Engineer: One arginine stands out at this site: it sits in a basic patch, and three residues of the starting binder converge on it. The target is a BlaI/MecI/CopY family transcriptional regulator from a Lachnospiraceae bacterium, and the binder is a nanobody.

Target sequence: MKGWCGMHLTEAEMSLMELIWKYGDMPAKELVRLADEKLDWRRTTMYTILKKLIEKDMVKNENANISCLMSRAEYESSQKKKAIRKYFGGSLPEFVNTFIREEKLSDEDIAELERVIAAYKDSNKS

Starting nanobody, the first parent sequence: QVQLQESGGGSVQAGGSLRLSCVASGSIFSILAVDWYRQAPGKQRELVAGIDDDGDTEYGDFVKGRFTISRDNAKNTVYLQMDSLKPEDTAVYYCAALKDDDKNGFITYWGHGTQVTVSS

Structure prediction before any mutation:
């Protein structure tokens, strides 16, 4: 089931992914050094977590060189979509309705939402 | 495929010493590290010591200088010298090898374990 769990990272997985997003592609041994320096992790811990990130298609290994398969922006976007699908059946109107009922919106917030909806309707006239 | 065979376990009195051996065979190129773990009944498996392909070592906090990991590349063998043994060191000790498998990422191979028993 490659990749279907890649939208949820544990705290440890996120910590390692933050290093990879921040410092870019690198040899696995350099990631060991960074994880030791920044996270106080043993090598064994780093490789255990890295294996999980590879299984989740967040990163790949090519000749012991680690690179991202998913950017931070892509990951964050997927988490929004996953939340909408899981809790609201994929219904964006349902999500918005729940949010509005849970939050006390100011008149400014409402005006901004109306502006966003109007802009979307204009762009979606194809 | 990597096969690991542990040996050197046994019974010893507290304060004594044992030397464990882990012999690796099979597709042993690309082994990045060899580690020793231990597991006592009812406890989680824990890292004892590790040595990587550059010779860098790491040790579990409980070791406190009592154990030494070393490697003999000519014999494809990793040793764990255990000195000043205590009853709480009683456990099954496992050898584990980390290998870079380019298509499947990093894979850990495990030995069958060797029993160490330390009597008070």
């Amino acid at each position: 089931m490659k990749g279907w769990c890649g939208m949820h990272l544990t705290e440890a997985e996120m910590s390692l992914m933050e290093l990879i997003w921040k410092y870019g592609d690198m040899p696995a041994k350099e990631l060991v050094r960074l994880a030791d320096e920044k996270l106080d992790w043993r090598r064994t811990t780093m490789y255990t977590i890295l294996k999980k990130l590879i299984e989740k298609d967040m990163v790949k290994n090519e000749n012991a060189n680690i690179s991202c398969l998913m950017s931070r922006a892509e990951y964050e976007s997927s988490q929004k979509k996953k939340a909408i699908r899981k809790y609201f059946g994929g219904s964006l109107p349902e999500f918005v309705n729940t949010f509005i009922r849970e939050e006390k919106l100011s008149d400014e917030d409402i005006a901004e939402l109306e502006r966003v909806i109007a802009a979307y309707k204009d762009s979606n006239k194809s | 495929q990597v096969q690991l065979q542990e040996s050197g376990g046994g019974s010893v009195q507290a304060g004594g010493s044992l030397r464990l051996s882990c012999v690796a065979s099979g597709s042993i190129f690309s082994i990045l590290a060899v580690d020793w773990y231990r597991q006592a009944p009812g406890k989680q498996r824990e890292l004892v010591a590790g040595i990587d392909d550059d010779g860098d070592t790491e040790y579990g906090d409980f070791v406190k200088g009592r154990f030494t990991i070393s490697r003999d590349n000519a014999k494809n063998t990793v040793y764990l010298q255990m000195d000043s043994l205590k009853p709480e060191d009683t456990a099954v000790y496992y050898c584990a090898a980390l290998k870079d498998d380019d298509k499947n990422g990093f894979i850990t191979y495990w030995g069958h374990g060797t029993q160490v028993t330390v009597s008070s």

Which arginine is it, and what surrounds it?

Analyst: It is the target's R43. Binder residues A33 and D35 in CDR1 and E58 in CDR2 all meet it, D35 and E58 through salt bridges. Nearby, binder D53 and D54 pair with the target's K29, and D61 pairs with R42. The other half of the site is greasier: F106 in CDR3 packs on the target's Y47, L50, I54, N61 and I66, while L32 and L98 also pack on Y47. Numbering runs sequentially along each chain. In what follows, both structures and binding effects are inferred by computation, not observed.

Engineer: Trial 1 is L98F. L98 sits in CDR3 and packs on the target's Y47. Estimate whether L98F improves, impairs, or maintains binding.

Analyst: Likely impairs, by a large margin, so the parent sequence stays. No dependable placement is predicted for F98. Phenylalanine is bulkier than leucine, and the space beside Y47 may not accommodate it.

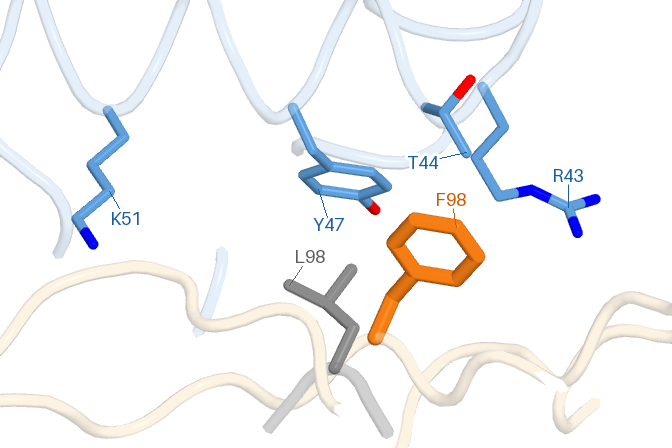
Close-up of L98F near target residues R43, T44, Y47 and K51, with the old side chain gray, the new one orange and the target's residues blue. Here and below, any dashes link polar atoms that lie close in one sampled model; the description keeps to bonds found in a majority of the models.

Engineer: Trial 2 combines D35G, F106E and I107L. D35 forms the salt bridge with the target's R43, F106 packs on the greasy patch around Y47, and I107, also in CDR3, has no steady target contact. Does this triple mutation sacrifice binding strength?

Analyst: Yes, predicted strength is sacrificed, heavily, and the parent sequence is kept. None of the three new residues settles into a trustworthy position. G35 has no charge to offer R43, and E106 would put a charge among nonpolar side chains; either could contribute, but the trial cannot separate them.

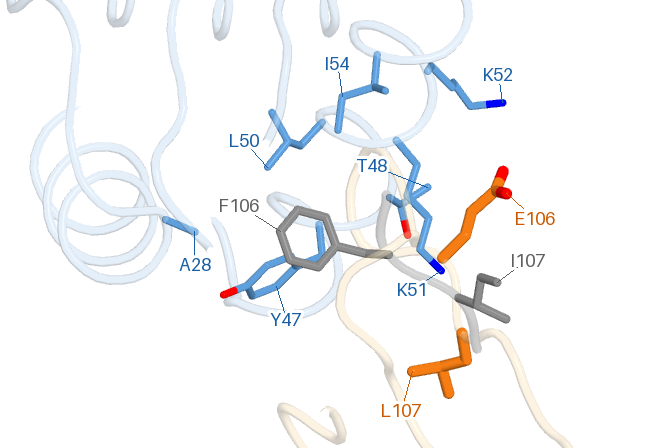
Close-up of F106E and I107L, the variant laid onto the earlier design's pose, with target residues including Y47, L50, K51 and I54.

Engineer: Trial 3 pairs D102N with G105N, both in CDR3. D102 only grazes the target's N61 and N63, and G105 only grazes N61. How does the pair look for binding?

Analyst: Promising: predicted binding improves, and the double mutant becomes the parent sequence. N102 now shares a backbone-to-backbone H-bond with the target's N63. The N105 side chain H-bonds to the backbone of K51 and packs on K51 and I54. Glycine has no side chain to do that, which may explain part of the gain, though the two mutations are not separated.

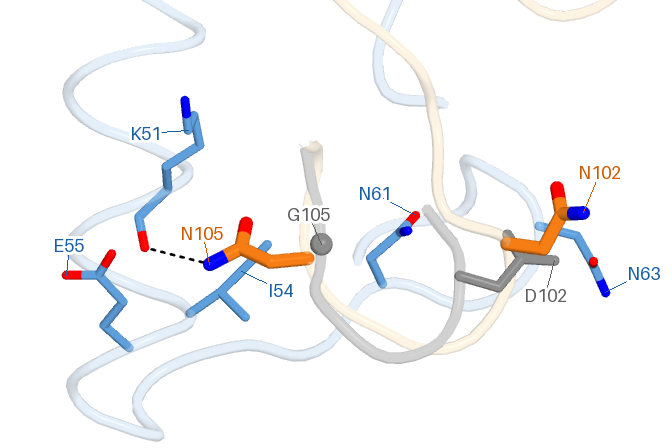
Close-up of D102N and G105N with target residues K51, I54, E55, N61 and N63.

Engineer: Trial 4 brings E58I, N105V and F106V. In this parent sequence, E58 packs on the target's R42 and T44 and H-bonds to T44 and to the backbone of R43 and T44. N105 holds its new contacts with K51 and I54, and F106 packs on Y47, L50, K51, I54, N61 and I66. Estimate the effect on binding.

Analyst: Likely impairs, severely; the parent sequence is unchanged. The model gives no credible position for the three replacements. All are nonpolar, so I58 and V105 cannot make the side-chain H-bonds of E58 and N105, a plausible cost. Which mutation matters most is unresolved.

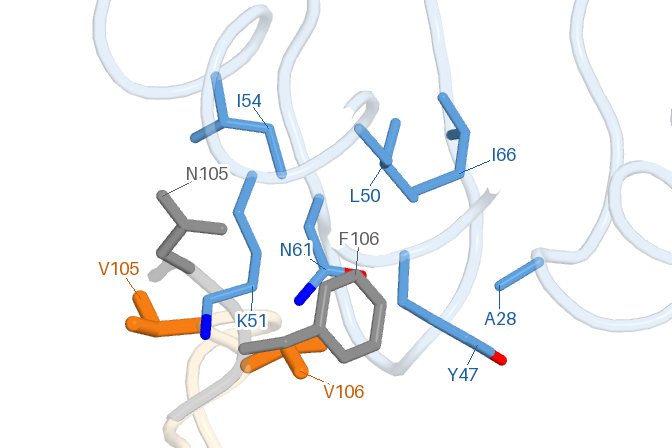
Close-up of F106V and N105V, the variant laid onto the earlier design's pose, with target residues including Y47, L50, K51 and I54.

Engineer: Trial 5 is D35Q with N102S. D35 bridges to the target's R43, and N102 has the backbone-to-backbone H-bond with N63. Does the pair sacrifice binding strength?

Analyst: Yes, a large loss of strength is predicted, and the parent sequence carries on. Neither Q35 nor S102 is placed with any certainty. Glutamine is polar but uncharged, so it cannot replace the salt bridge to R43; that is a likely contributor, not an isolated cause.

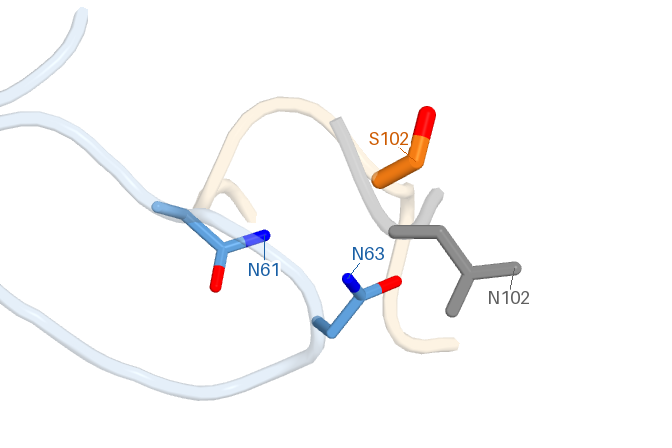
Close-up of N102S, the variant laid onto the earlier design's pose, with target residues N61 and N63.

Engineer: Trial 6 changes three CDR3 residues: K103Q, N104L and T108D. K103 has slight contact with the target's N61, N104 makes a backbone H-bond to N61, and T108 H-bonds to K51. How does the set look for binding?

Analyst: Favorable: binding is predicted to improve, and the triple mutant becomes the parent sequence. D108 forms a salt bridge with the target's K51, a natural match of opposite charges and perhaps part of the gain. Q103 lightly touches N61, E62 and N63, and L104 does the same with I54 and N61. The individual contributions remain unknown.

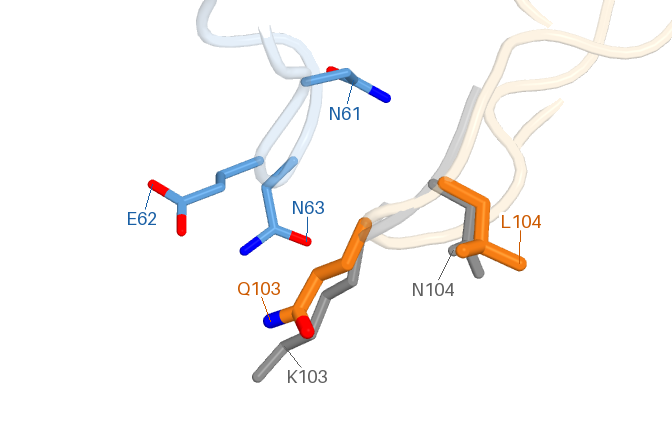
Close-up of N104L and K103Q with target residues N61, E62 and N63.

Engineer: Trial 7 moves to CDR2 with G50D and D53Y. G50 just brushes the target's R43, and D53 forms a salt bridge with K29. Estimate whether the pair improves, impairs, or maintains binding.

Analyst: Likely impairs, again by a wide margin, leaving the parent sequence in place. Both new side chains lack a reliable modelled position. Y53 has no negative charge for K29, which may hurt. An acid at position 50, close to R43, evidently does not rescue the combination.

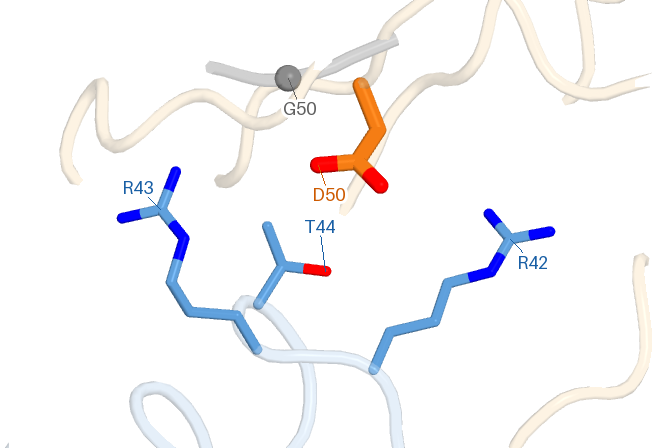
Close-up of G50D with target residues R42, R43 and T44.

Engineer: Trial 8 is D35N with G50S. D35 still bridges to the target's R43, and G50 still has only marginal contact with it. Does this sacrifice binding strength?

Analyst: Yes, much of the predicted strength goes, and the parent sequence stands. N35 and S50 cannot be placed confidently. Asparagine is close to aspartate in size but neutral, so the lost charge opposite R43 is a reasonable suspect, with G50S as a possible partner.

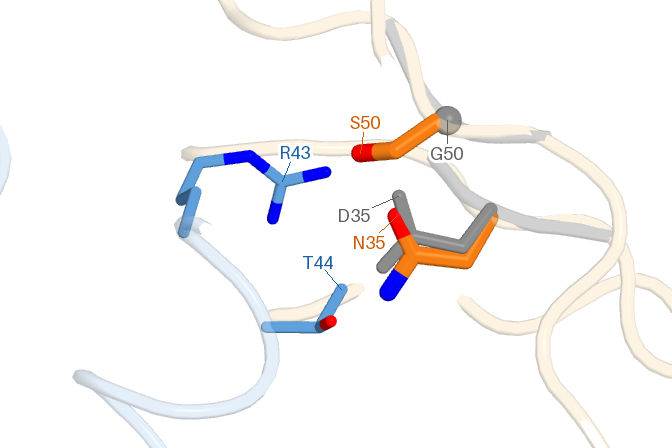
Close-up of D35N and G50S, the variant laid onto the earlier design's pose, with target residues R43 and T44.

Engineer: Trial 9 joins A33L, L104S and F106L. A33 packs on the target's R43, L104 lightly touches I54 and N61, and F106 packs on Y47, L50, K51, I54, N61 and I66. How does it look for binding?

Analyst: Poor; predicted binding deteriorates sharply, and the parent sequence remains. No firm contacts can be assigned to the new residues. L106 stays nonpolar but lacks an aromatic ring, which may weaken packing around Y47. The other two mutations could be equally responsible.

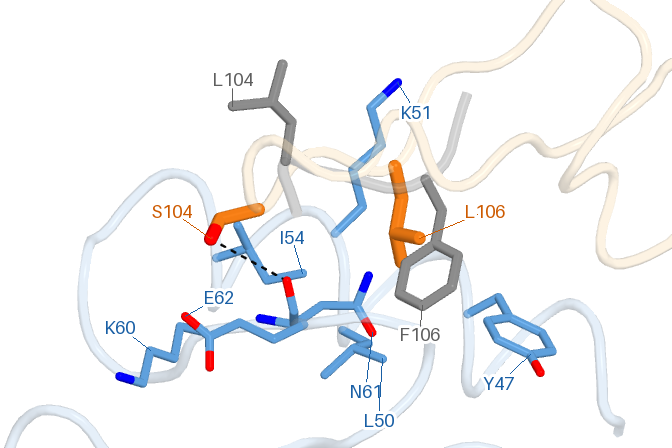
Close-up of F106L and L104S with target residues including Y47, L50, K51, I54 and N61.

Engineer: Trial 10 is L104G with F106V. The old contacts are those just described: a light touch on the target's I54 and N61 from L104, and broad packing from F106. Estimate the effect on binding.

Analyst: Likely impairs, to a large degree; the parent sequence is retained. The predicted placement of G104 and V106 is too uncertain to read. Both replacements are smaller, so lost nonpolar bulk is the simplest inference, without saying which loss dominates.

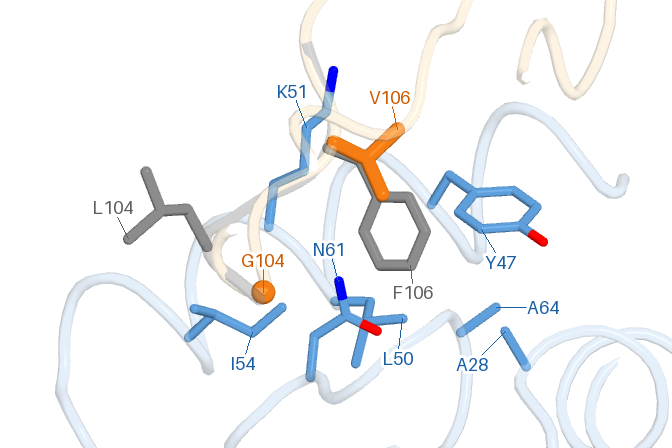
Close-up of F106V and L104G, the variant laid onto the earlier design's pose, with target residues including A28, Y47, L50 and I54.

Engineer: Trial 11 is G50M with I51Y, neighbors in CDR2. Each makes only faint contact with the target's R43. Does the pair sacrifice binding strength?

Analyst: Yes, strength is predicted to fall greatly, so the parent sequence does not change. Neither M50 nor Y51 has a convincing modelled position. The faint old contacts do not explain so large a loss. Added bulk near R43 is one possibility.

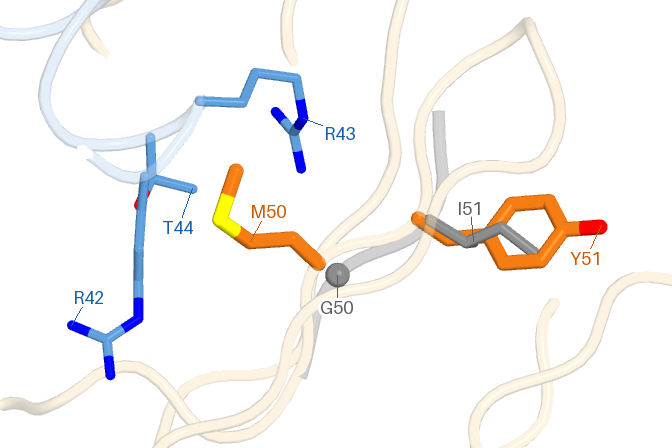
Close-up of G50M and I51Y, the variant laid onto the earlier design's pose, with target residues R42, R43 and T44.

Engineer: Trial 12 is D54W in CDR2 with D100Y in CDR3. D54 forms a salt bridge with the target's K29. D100 H-bonds to N61 and to the backbone of A64, and packs on A64. How does the pair look for binding?

Analyst: Unfavorable; a steep drop in binding is predicted, and the parent sequence holds. W54 and Y100 both lack a dependable placement. Tryptophan cannot supply the charge that pairs with K29, and tyrosine is much larger than aspartate. Either change may be to blame.

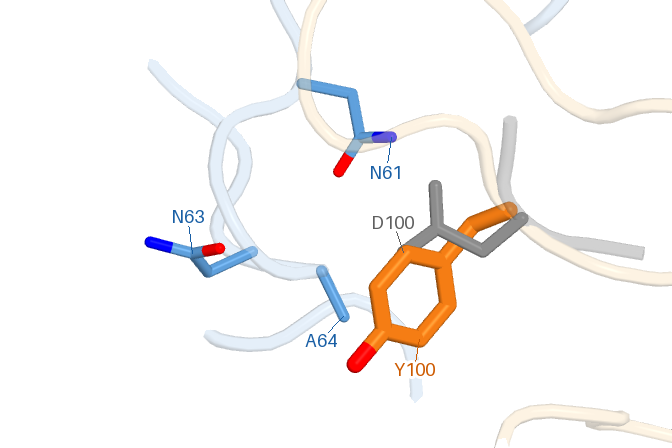
Close-up of D100Y with target residues N61, N63 and A64.

Engineer: Trial 13 is a single mutation, E58K. E58 packs on the target's R42 and R43 and H-bonds to T44 and to the backbone of R43 and T44. Estimate whether E58K improves, impairs, or maintains binding.

Analyst: Likely impairs, strongly, and here the loss belongs to one mutation. The parent sequence stays. K58 has no reliable predicted contacts. The swap puts a positive charge beside two arginines, so repulsion is a likely reason.

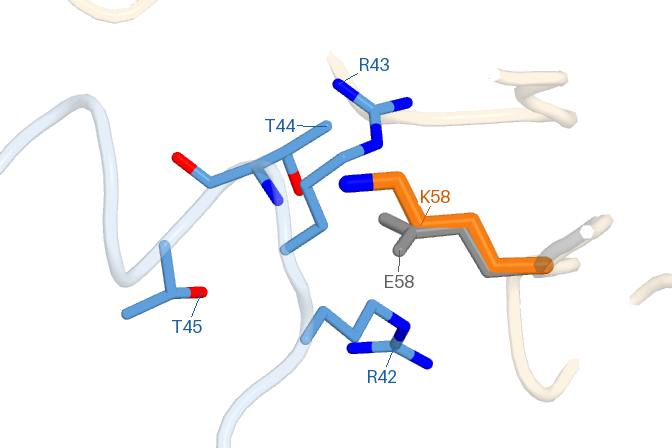
Close-up of E58K, the variant laid onto the earlier design's pose, with target residues R42, R43, T44 and T45.

Engineer: Trial 14 combines D53G, E58Q and F106S. D53 bridges to the target's K29, E58 has the contacts just given, and F106 fills the greasy patch around Y47. Does the set sacrifice binding strength?

Analyst: Yes, a great deal of strength is predicted to be lost; the parent sequence continues. The three substitutes have no settled positions. Two negative charges and a large aromatic side chain disappear together, so a loss is unsurprising, but its source cannot be assigned.

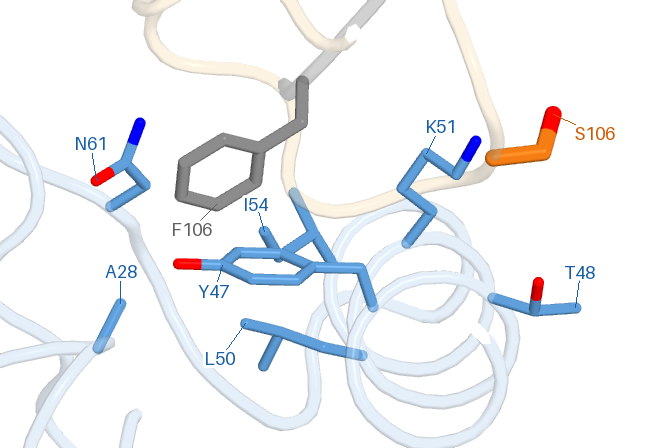
Close-up of F106S, the variant laid onto the earlier design's pose, with target residues including Y47, L50, I54 and N61.

Engineer: Trial 15 is D100S alone. D100 H-bonds to the target's N61 and to the backbone of A64, and packs on A64. How does D100S look for binding?

Analyst: Encouraging: predicted binding improves, and D100S joins the parent sequence. S100 keeps all of those contacts. Elsewhere, N102 gains a backbone H-bond to N61, and F106 also packs on A28. D100 had no salt bridge to lose, so a small neutral side chain may simply suit the spot; the contacts do not settle why it is better.

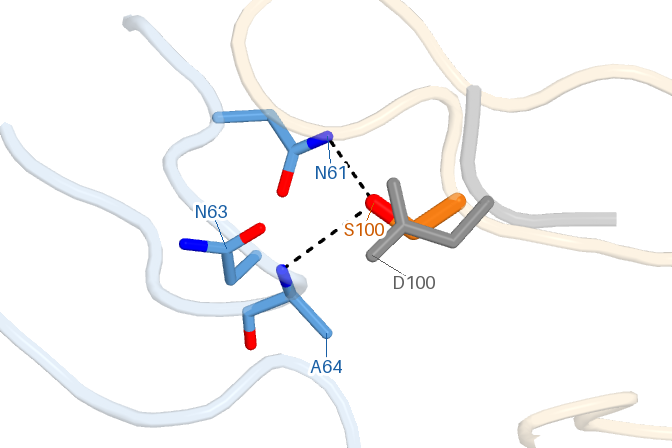
Close-up of D100S with target residues N61, N63 and A64.

Engineer: Trial 16 returns to L98F, now on the updated parent sequence. L98 still packs on the target's Y47. Estimate its effect on binding.

Analyst: Likely impairs, by a large margin here too, and the parent sequence is kept. F98 again has no trustworthy position. The CDR3 changes have not made phenylalanine acceptable, consistent with limited room near Y47.

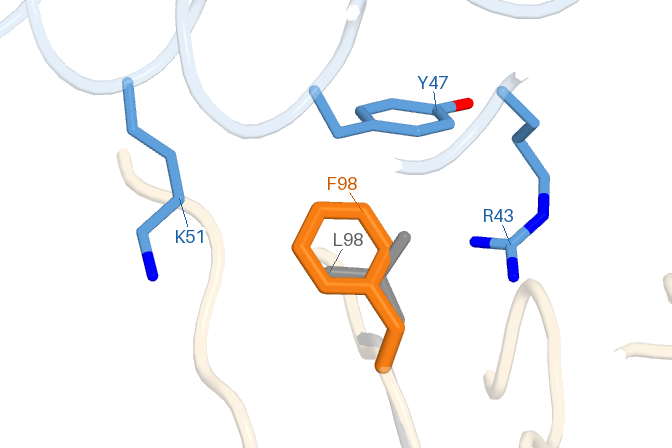
Close-up of L98F on the updated parent sequence, with target residues R43, Y47 and K51.

Engineer: Trial 17 is E58D, Q103L and N105G. E58 packs on the target's R42, bridges to R43, and H-bonds to T44 and to the backbone of R43 and T44. Q103 packs on E62. N105 H-bonds to the backbone of K51 and packs on K51 and I54. Does this sacrifice binding strength?

Analyst: Yes, predicted strength is sacrificed on a large scale, and the parent sequence stands. The modelled binder shifts on the target: D58 bridges to K86 instead, L103 has no steady contact, and G105 only skims K81 and R85. N102 loses its backbone H-bonds to N61 and N63, and F106 no longer packs on A64. Aspartate keeps the charge but is shorter than glutamate, and glycine removes the N105 side chain; both may loosen the original fit.

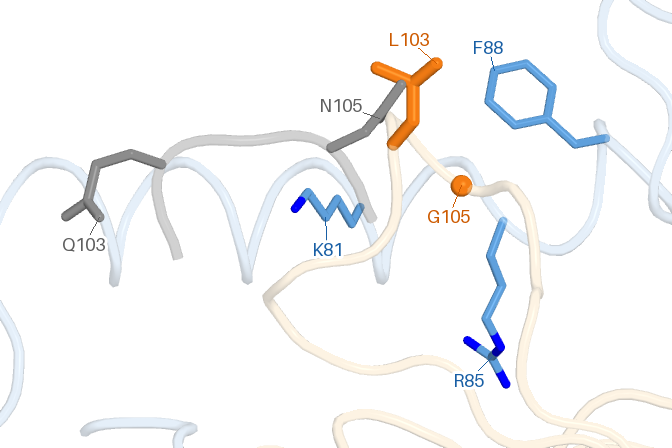
Close-up of N105G and Q103L, the old binder laid onto the new pose, with target residues K81, R85 and F88.

Engineer: Which design is best overall?

Analyst: The parent sequence as it stands after D100S. It differs from the start by D100S, D102N, K103Q, N104L, G105N and T108D, all in CDR3. It is predicted to bind far better than the start, with moderate confidence in the modelled interface.

Final nanobody: QVQLQESGGGSVQAGGSLRLSCVASGSIFSILAVDWYRQAPGKQRELVAGIDDDGDTEYGDFVKGRFTISRDNAKNTVYLQMDSLKPEDTAVYYCAALKSDNQLNFIDYWGHGTQVTVSS

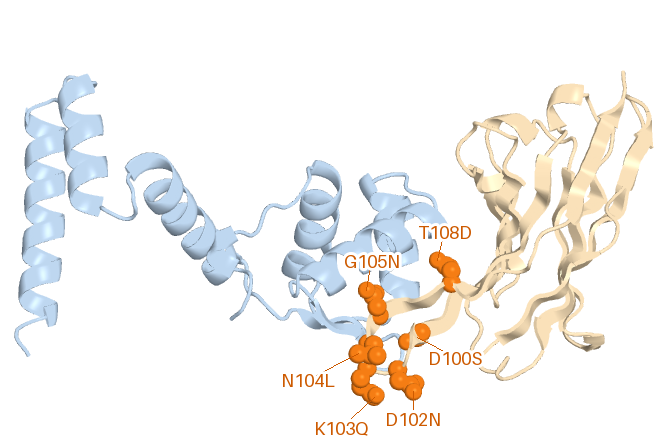
The whole final complex, target pale blue and binder pale orange, with the side chains that differ from the start shown as orange spheres.

Engineer: What does this target want from a binder?

Analyst: The predictions favor acids against its basic patch: D35 and E58 facing R43, D53 and D54 facing K29, and D61 facing R42. At 58, reversing the charge is costly by itself. Isoleucine, glutamine and the shorter aspartate also appear only in losing combinations, so glutamate is the safest choice. Every neutral replacement tried at 35, 53 or 54 is in a losing set too, though never alone.

For the greasy patch around Y47, L50, I54 and I66, the predictions favor a large aromatic at 106. Glutamate, valine, leucine and serine all fare badly there, always alongside other mutations. Beside Y47, leucine at 98 is preferred, and phenylalanine fails alone on two different parent sequences.

Along the N61 to A64 stretch and K51, small or polar CDR3 residues do well. Serine at 100 is supported by itself. Asparagine at 105 reaches K51 and I54, and aspartate at 108 pairs with K51, but both arrived with other mutations, so their separate value is less certain. Finally, the predictions favor leaving G50 alone: aspartate, serine and methionine there all belong to losing pairs, which hints at tight space without proving it.